The binder covered a highly charged surface of an ArsR family transcriptional regulator from Halococcus, where helices bearing aspartates, glutamates and arginines lay beside short strands and their adjoining loops. The binder was an antibody Fv, and both of its chains reached this surface. All structures and binding outcomes described here came from computation, and none from experiment.

Target sequence: MHPTSDGANERAPDDGCSADGSGFADAAKAVPEPVRRLIRGTHNDRGLGLLLTIDDRGGVPVRELLRDDLCESDLHGLCGELRAAGLLEPYEVAGERGYRTTETAHEALERLHAT

Starting Fv: VH: EVQLVQSGPELKKPGASVKVSCKASGYLNSRDRINWVRQAPGQGLEWMGWIKVGSGKTTYADDFKGRFVFSLDTSVSTAYLQISSLKAEDTAVYYCERRGETFNWGQGTLVTVSS VL: DIQVTQSPSSLSASVGDRVTITCITSTDVKHWLNWYQQKPGKVPKLLISGASSLQPGVPSRFSGSGSGTDFTLTISSLQPEDVATYYCLQDKSYPATFGQGTKVEIK

Predicted structure:
């Protein structure tokens, strides 16, 4: 009796629907990409507010963010999410380690203010 | 390091206009601001306002709304301060300051308004 | 607008003296207060940002403290090269506001 080793490697389509939602993704292209990245990268008012605060000042030292309204664990989480989304970048501010908005985030925020 | 070079001294009569330039030696990032600061002879520093490099959006202190106009030409990395309807009390040194990873000052421009 | 009152307007001290300059803001500016030094005939220079953050290249005898409405610049041991006018600036709210300055001299 020989075990069959073939036929188990199938690419069975189990898609009753599109896995990536490409039709809806195309519709989103009516919104400029920087704004789409802003929407995807900010998950709540705290993340958006942090991003706006940093953008309004052109950059903010980490030390000043820790003093302002955030505990350290919340700051790490929000900044990590914003960096992963390409909205925030490391930046030396007035001689200190800090953050500034990326050009993408800045452009998106300026477009929102213009509306 | 970005250096700011301002235009030379100006001697004007009341009612004339003047345009002070502030040229950066390097690229101005969209997230940077250019502040303008006035210092009348023998007096302290006065914050006049700022212009955001990316958007060109301006903010003016109350005493400088009206006759004082900030502008940018990013193609030549130059900020401008225009003062119209000059008065004797406009006699001062006018400084530009770039706020980025460091805070860089221009050398100042003396504007003298004299009958 | 936030008023910023700086005191004293001037002082004279001996080399080695501890010098203290204060700024009081009309409303809470948290830690958004900067200190500038302007030596005679020179452009202003940022010494301290965010109330207490010493800028690179600034001697360690300079320190800043305070938050909210009351702020202090301290020179622990005054040196001849510290002859200058010192300004605080709040930039929590726009328009930003300078104090009127403190002139420091050696007696």
């Amino acid at each position: 009796m020989h075990p069959t080793s073939d036929g188990a490697n199938e690419r069975a389509p189990d898609d009753g629907c599109s896995a990536d939602g490409s039709g809806f993704a195309d519709a989103a292209k009516a919104v400029p990409e920087p704004v789409r990245r802003l929407i995807r990268g900010t998950h709540n008012d705290r993340g958006l507010g942090l991003l706006l605060t940093i953008d309004d000042r052109g950059g903010v030292p980490v030390r000043e963010l820790l003093r302002d309204d955030l505990c350290e664990s919340d700051l790490h989480g929000l900044c990590g999410e914003l960096r992963a989304a390409g909205l925030l970048e490391p930046y030396e501010v007035a001689g200190e380690r800090g953050y500034r908005t990326t050009e993408t985030a800045h452009e998106a925020l300026e477009r929102l203010h213009a509306t | 390091e970005v250096q700011l070079v301002q235009s030379g001294p100006e001697l004007k009569k009341p009612g004339a206009s003047v345009k002070v330039s502030c040229k950066a030696s390097g690229y101005l990032n969209s997230r940077d601001r250019i502040n303008w600061v006035r210092q009348a002879p023998g007096q302290g520093l006065e914050w006049m306002g700022w212009i955001k490099v990316g958007s060109g959006k301006t903010t003016y202190a109350d005493d400088f709304k009206g006759r004082f106009v900030f502008s940018l030409d990013t193609s030549v990395s130059t900020a401008y301060l225009q003062i119209s309807s000059l008065k004797a009390e406009d006699t001062a040194v006018y400084y530009c300051e770039r706020r980025g990873e460091t805070f860089n000052w221009g050398q100042g421009t003396l504007v003298t308004v004299s009958s | 607008d936030i008023q910023v009152t700086q005191s004293p307007s001037s002082l004279s001290a001996s080399v080695g003296d501890r010098v203290t300059i204060t700024c009081i803001t009309s409303t809470d500016v948290k830690h958004w207060l900067n200190w500038y030094q302007q030596k005679p005939g020179k452009v202003p220079k940022l010494l301290i940002s965010g109330a207490s953050s010493l800028q690179p290249g600034v001697p360690s005898r300079f320190s800043g403290s305070g938050s909210g409405t009351d702020f202090t610049l301290t020179i622990s041991s005054l040196q001849p090269e510290d002859v200058a006018t010192y300004y605080c600036l709040q930039d929590k709210s726009y328009p930003a506001t300078f104090g009127q300055g403190t002139k420091v001299e050696i007696k």

Heavy and light chain residues carry the prefixes H: and L:, and residues without a prefix belong to the target. Numbering runs sequentially along each chain and follows no antibody scheme. Each mutant was compared with the parent, meaning the best design up to that point.

In the starting model, the heavy chain met Asp56, the strand residues Glu89 and Tyr91, and the helical face formed by Glu103, His106 and Glu110. The light chain lay across Arg57, Arg63, Glu64 and Arg67.

Swapping H:Ser55 to His, in CDR-H2, gave a poorer predicted binder. The serine had rested against Glu110 and hydrogen-bonded to it. A bulky ring may have fitted badly where a small hydroxyl met the carboxylate, but the mutant could not be placed reliably on the target, so this remained an inference.

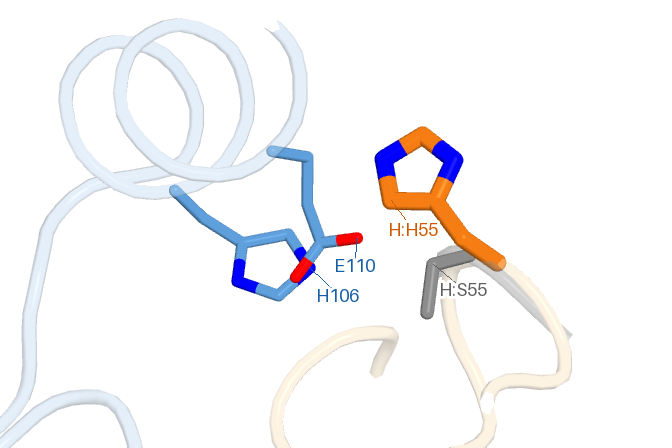
H:Ser55 to His beside His106 and Glu110, with the old side chain in gray, the new one in orange and target residues in blue. In every panel, a dashed line is a polar contact in that particular model; the description keeps to bonds found in a majority of the models.

The mutant carrying H:Asp32 to Phe, in CDR-H1, ranked lower than the parent. The aspartate had only grazed Tyr91, and the phenylalanine version yielded no trustworthy model of the complex. The contacts did not explain the loss, and the aspartate stayed.

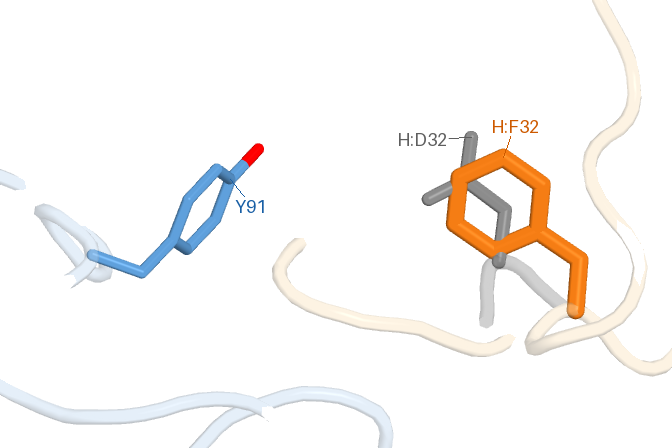
H:Asp32 to Phe, shown with the target's Tyr91.

Changing L:Ser52 to Tyr, in CDR-L2, left predicted affinity about the same. Serine had hydrogen-bonded to Arg63 and Arg67, whereas tyrosine bonded to Arg67 alone and also lay against it. The added packing may have offset the missing bond, and the swap was not kept.

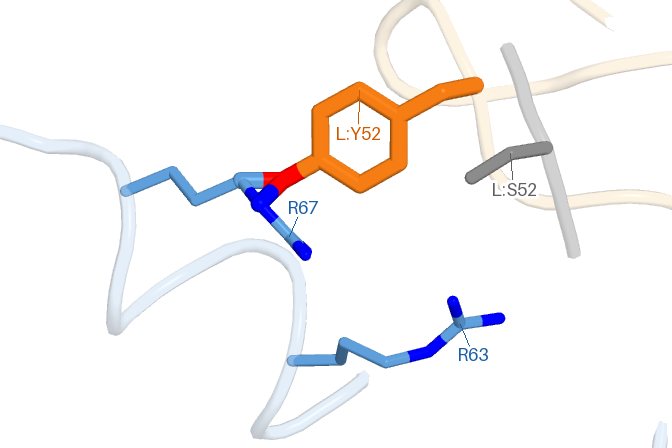
L:Ser52 to Tyr, with Arg63 and Arg67 of the target.

At the neighbouring position, L:Ser53 to Phe ranked about level with the parent. Hydrogen bonds to Arg63 and Glu96 gave way to ring packing against Arg63, Glu64 and Arg67. Elsewhere, H:Asn29 gained a bond to Arg100 and L:Ser49 to Glu64, while the H:Ser30 backbone let go of His106. The gains and losses apparently balanced.

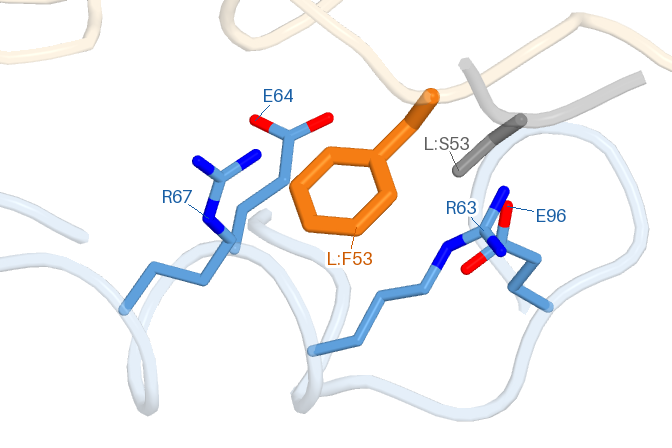
L:Ser53 to Phe among Arg63, Glu64, Arg67 and Glu96.

With L:His31 to Arg, in CDR-L1, predicted affinity was lower. The histidine had made only glancing contact with Glu64, Arg67 and Asp68, and the mutant had no dependable binding position. Despite the nearby acids, a long cation may have been unwelcome beside Arg67, though no reliable contacts were available to confirm that.

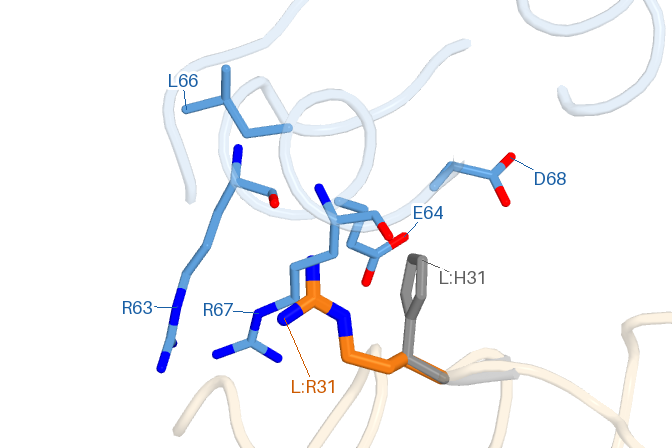
L:His31 to Arg, with the mutant laid onto the parent's pose near Arg63, Glu64, Leu66, Arg67 and Asp68.

In CDR-H3, the swap of H:Glu101 to Arg ranked worse. The glutamate had leaned on Tyr91 while its backbone hydrogen-bonded to Tyr91 and to the backbone of Ala94. With arginine, the placement of the Fv became uncertain. The longer, oppositely charged side chain may have interfered with that close approach of the main chain.

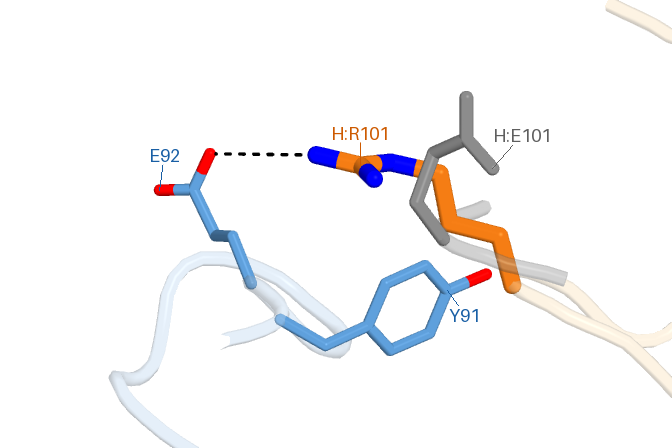
H:Glu101 to Arg next to Tyr91 and Glu92.

H:Phe103 to Gln, also in CDR-H3, made no clear difference to the ranking. Neither side chain held a steady contact with the target, which probably explained the tolerance. In the light chain, L:Ser49 picked up a hydrogen bond to Glu64 and L:Ser53 lost its bond to Arg63. The phenylalanine was retained.

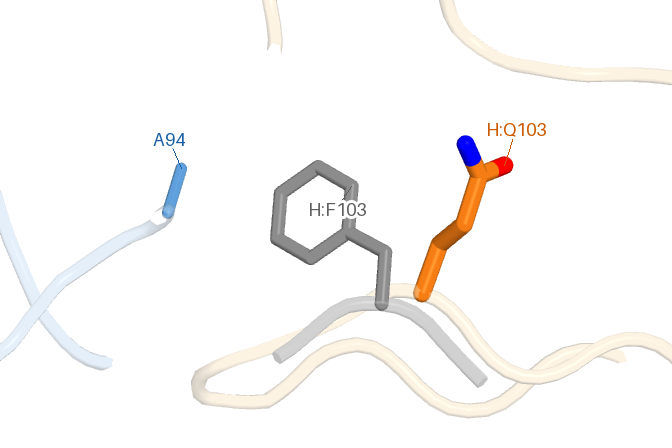
H:Phe103 to Gln, drawn with the target's Ala94.

Changing H:Arg31 to Ile, in CDR-H1, produced a poorer predicted binder. The arginine had formed salt bridges with Glu89 and Glu103, hydrogen-bonded to the Thr101 backbone, and packed against Thr102, Glu103, His106 and even the like-charged Arg100. A short, branched hydrocarbon could supply none of those polar bonds, a likely reason why the mutant found no convincing position.

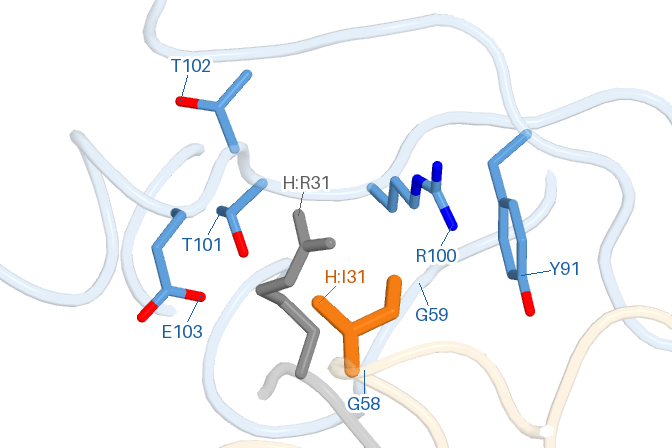
H:Arg31 to Ile, with Tyr91, Arg100, Thr101, Thr102 and Glu103 among the surrounding target residues.

The L:Ser52 to Arg mutant ranked roughly alongside the parent. It gave up the serine's hydrogen bonds to Arg63 and Arg67 and set a positive charge near Arg67. Meanwhile H:Asn29 bonded to Arg100, and H:Ser30 traded its backbone bond to His106 for a bond to Glu103. Together with the tyrosine result, this suggested that little depended on the serine's own bonds.

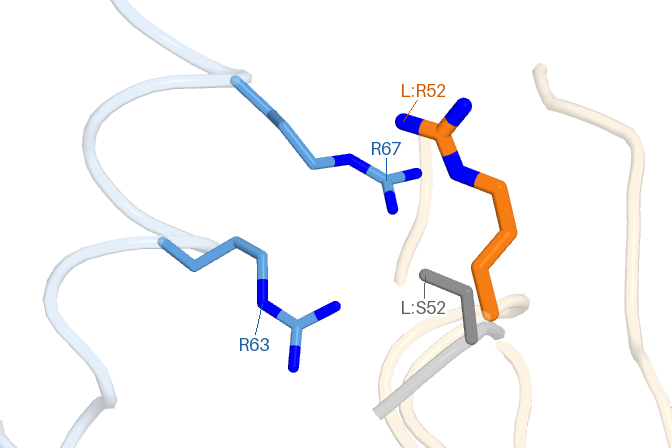
L:Ser52 to Arg beside the target's Arg63 and Arg67.

Swapping H:Lys57 to Arg, in CDR-H2, gave a better predicted binder, which became the parent. The lysine had made no lasting contact, whereas the arginine formed a salt bridge with Glu110 and lay against His113. Its longer reach and flat guanidinium group plausibly suited an acid and a ring on the same helical face. In addition, H:Lys52 gained a bond to the Asp55 backbone and contact with Asp56, and L:Ser49 bonded to Glu64, while H:Arg31 lost touch with Thr102.

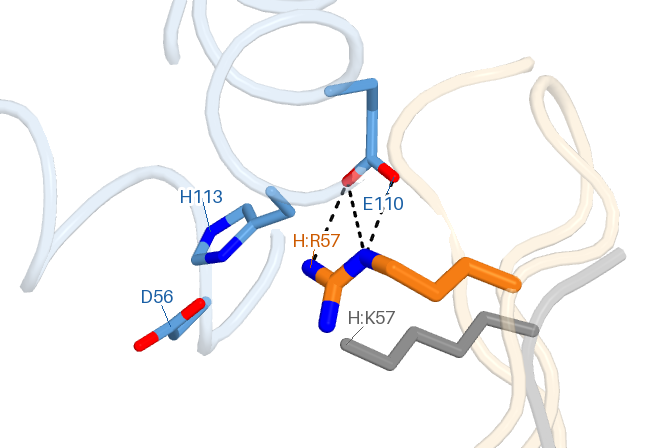
H:Lys57 to Arg, with Asp56, Glu110 and His113.

On that parent, H:Glu101 to Gly ranked higher and was carried forward. The glutamate's packing and side-chain hydrogen bond with Tyr91 disappeared, but the backbone bonds to Tyr91 and Ala94 remained. Since arginine had ranked worse here, the main chain seemed to be the useful part, and it may have settled more easily without a long, charged side chain.

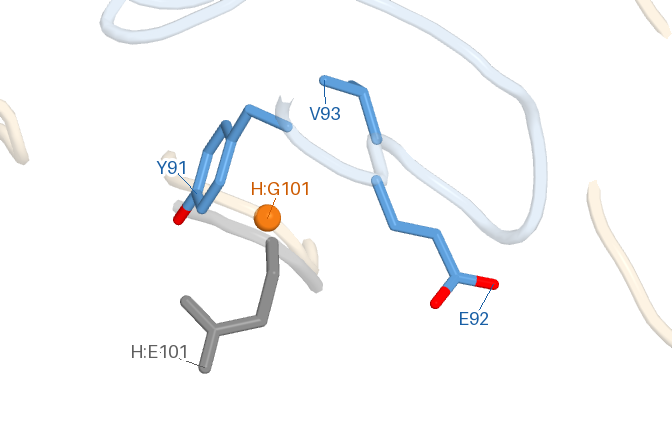
H:Glu101 to Gly alongside Tyr91, Glu92 and Val93.

H:Arg31 to Ile, repeated in this background, ranked far worse. The parent's arginine bridged to Glu89, bonded to the Thr101 backbone and nestled among Arg100, Thr102, Glu103 and His106. Once again the isoleucine mutant could not be positioned with confidence, so the swaps in the other heavy chain loops had evidently not made the arginine dispensable.

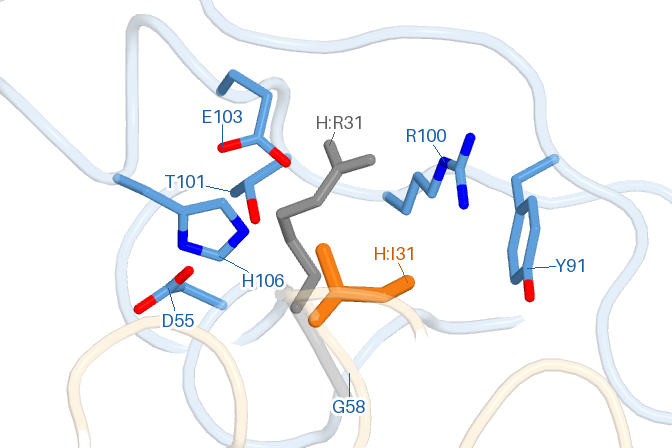
H:Arg31 to Ile, with target residues including Asp55, Tyr91, Arg100, Glu103 and His106.

For H:Arg31 to Asp, predicted affinity was far lower. The Fv was modelled in a different pose, with the aspartate paired with Arg83 and touching Pro90 in place of the arginine's contacts. The nearby Arg100 might have seemed to invite an acid, but Glu89, Glu103 and the Thr101 backbone apparently made this a site for a positive hydrogen-bond donor.

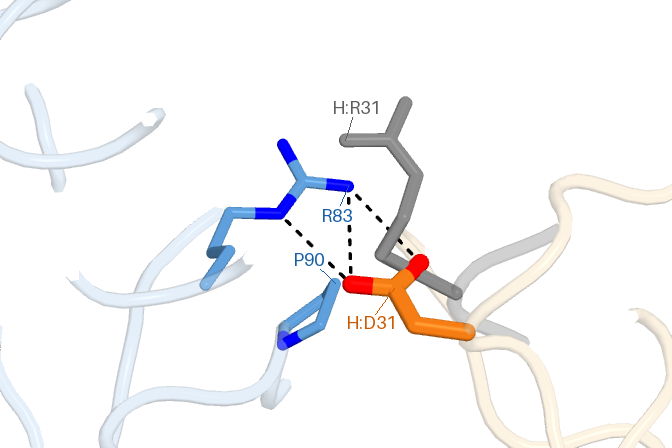
H:Arg31 to Asp near Arg83 and Pro90, with the parent laid onto the mutant's pose.

The swap of H:Arg33 to Leu, in CDR-H1, ranked better and joined the parent. Just before the swap, the arginine offered only a hydrogen bond to the Asp56 backbone, its initial salt bridge having gone. Leucine instead packed against Asp56 and the target's Arg57. L:Tyr94 now bonded to the Asp56 backbone and H:Lys52 touched His106, although L:Asp91 lost its salt bridge with Arg57. A compact nonpolar side chain probably suited this spot better than a charge without a partner.

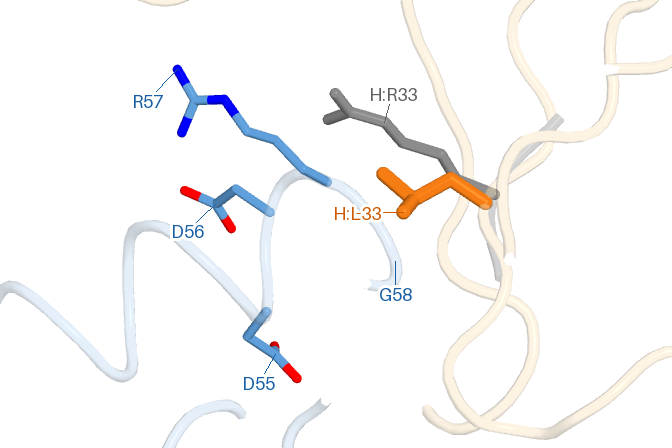
H:Arg33 to Leu, with the target's Asp55, Asp56, Arg57 and Gly58.

The mutant with H:Lys52 to His, in CDR-H2, was a far poorer predicted binder. Lysine had formed salt bridges with Asp55, Asp56 and Glu110, while histidine hydrogen-bonded to Asp55 and His106 and rested on the latter. Glu110 also lost its bond from H:Ser55 and its packing with H:Arg57. New contacts from H:Ser30 to Glu103, H:Trp50 to Asp56 and H:Arg57 to Asp55 did not compensate. The acidic cluster appeared to need a full positive charge, which a shorter, mostly neutral histidine could not supply.

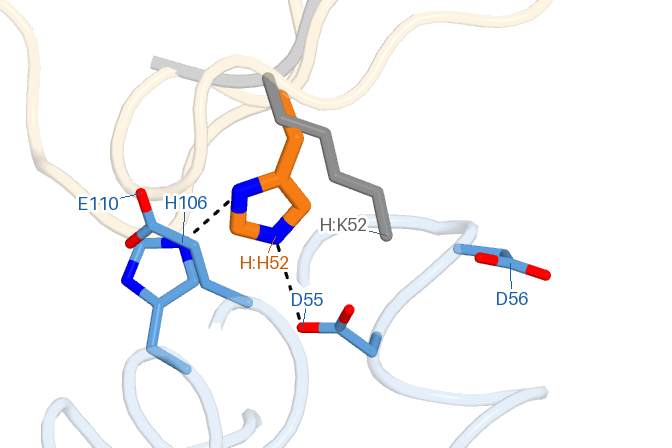
H:Lys52 to His among Asp55, Asp56, His106 and Glu110.

Changing H:Arg31 to Tyr made the design rank far lower. The tyrosine lay against Tyr91 and Arg100 and hydrogen-bonded to Arg100, but the links to Glu89 and the Thr101 backbone were gone. H:Leu33 and H:Lys52 also stopped packing against Asp56, and H:Lys52 lost its bridge to Glu110. Bulk and a hydroxyl thus seemed no substitute for the guanidinium group.

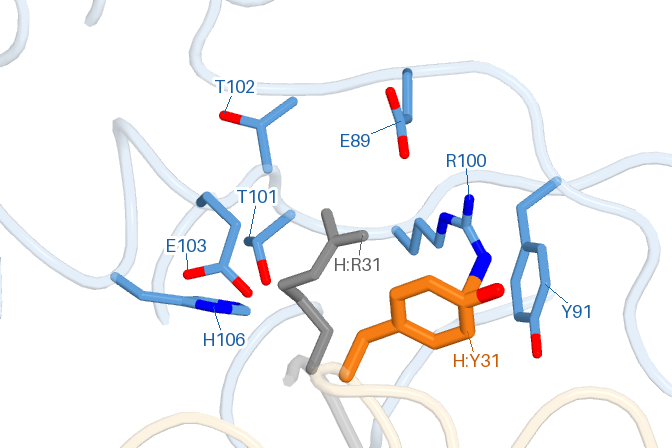
H:Arg31 to Tyr, with target residues including Glu89, Tyr91, Arg100, Thr101 and His106.

With L:Lys92 to Asn, in CDR-L3, predicted affinity was essentially unchanged. Both side chains merely brushed the target's Arg57, so there was probably little to gain or lose. L:Trp32 and L:Ser53 acquired contacts with Glu64 without shifting the ranking, and the lysine stayed.

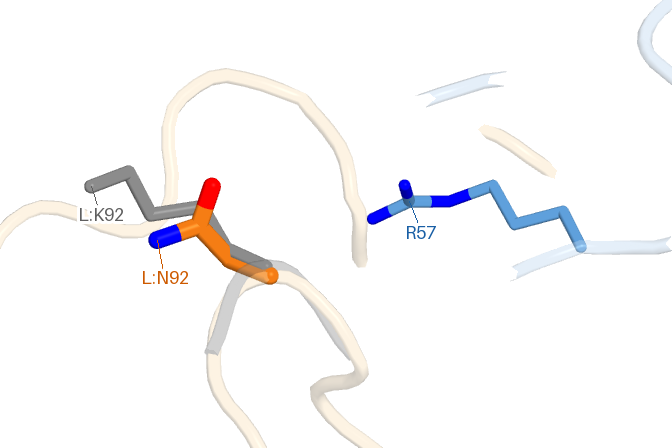
L:Lys92 to Asn near the target's Arg57.

The best design overall combined H:Lys57 to Arg, H:Glu101 to Gly and H:Arg33 to Leu. It ranked far higher than the starting Fv, and its interface was predicted with confidence.

Final Fv: VH: EVQLVQSGPELKKPGASVKVSCKASGYLNSRDLINWVRQAPGQGLEWMGWIKVGSGRTTYADDFKGRFVFSLDTSVSTAYLQISSLKAEDTAVYYCERRGGTFNWGQGTLVTVSS VL: DIQVTQSPSSLSASVGDRVTITCITSTDVKHWLNWYQQKPGKVPKLLISGASSLQPGVPSRFSGSGSGTDFTLTISSLQPEDVATYYCLQDKSYPATFGQGTKVEIK

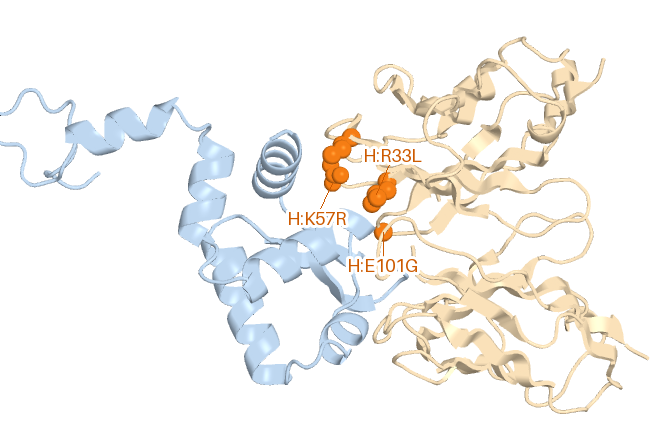
The whole final complex, with the target in pale blue, the binder in pale orange and the side chains that differ from the start as orange spheres.

Taken together, the predictions favored long, positive side chains at the target's acidic sites: H:Arg31 at Glu89 and the Thr101 backbone, H:Lys52 among Asp55, Asp56 and Glu110, and H:Arg57 at Glu110 and His113. Positive charge was not preferred everywhere. Nonpolar H:Leu33 ranked above arginine against Asp56 and Arg57, and H:Gly101 ranked best of the residues tried where the backbone bonded to Tyr91 and Ala94. The small hydroxyl of H:Ser55 was preferred to a ring beside Glu110.

The light chain completed the modelled interface, with L:Trp32 against Thr53, Arg57 and Val60, L:Tyr94 at Asp56, and L:His31 and CDR-L2 around Arg67. L:Ser52, L:Ser53 and L:Lys92, like H:Phe103, tolerated the swaps tried without benefit. Above all, the predictions argued against removing the positive charge of H:Arg31 or H:Lys52. They also disfavored histidine in place of H:Ser55, phenylalanine in place of H:Asp32, and arginine at the positions held by H:Gly101 and L:His31.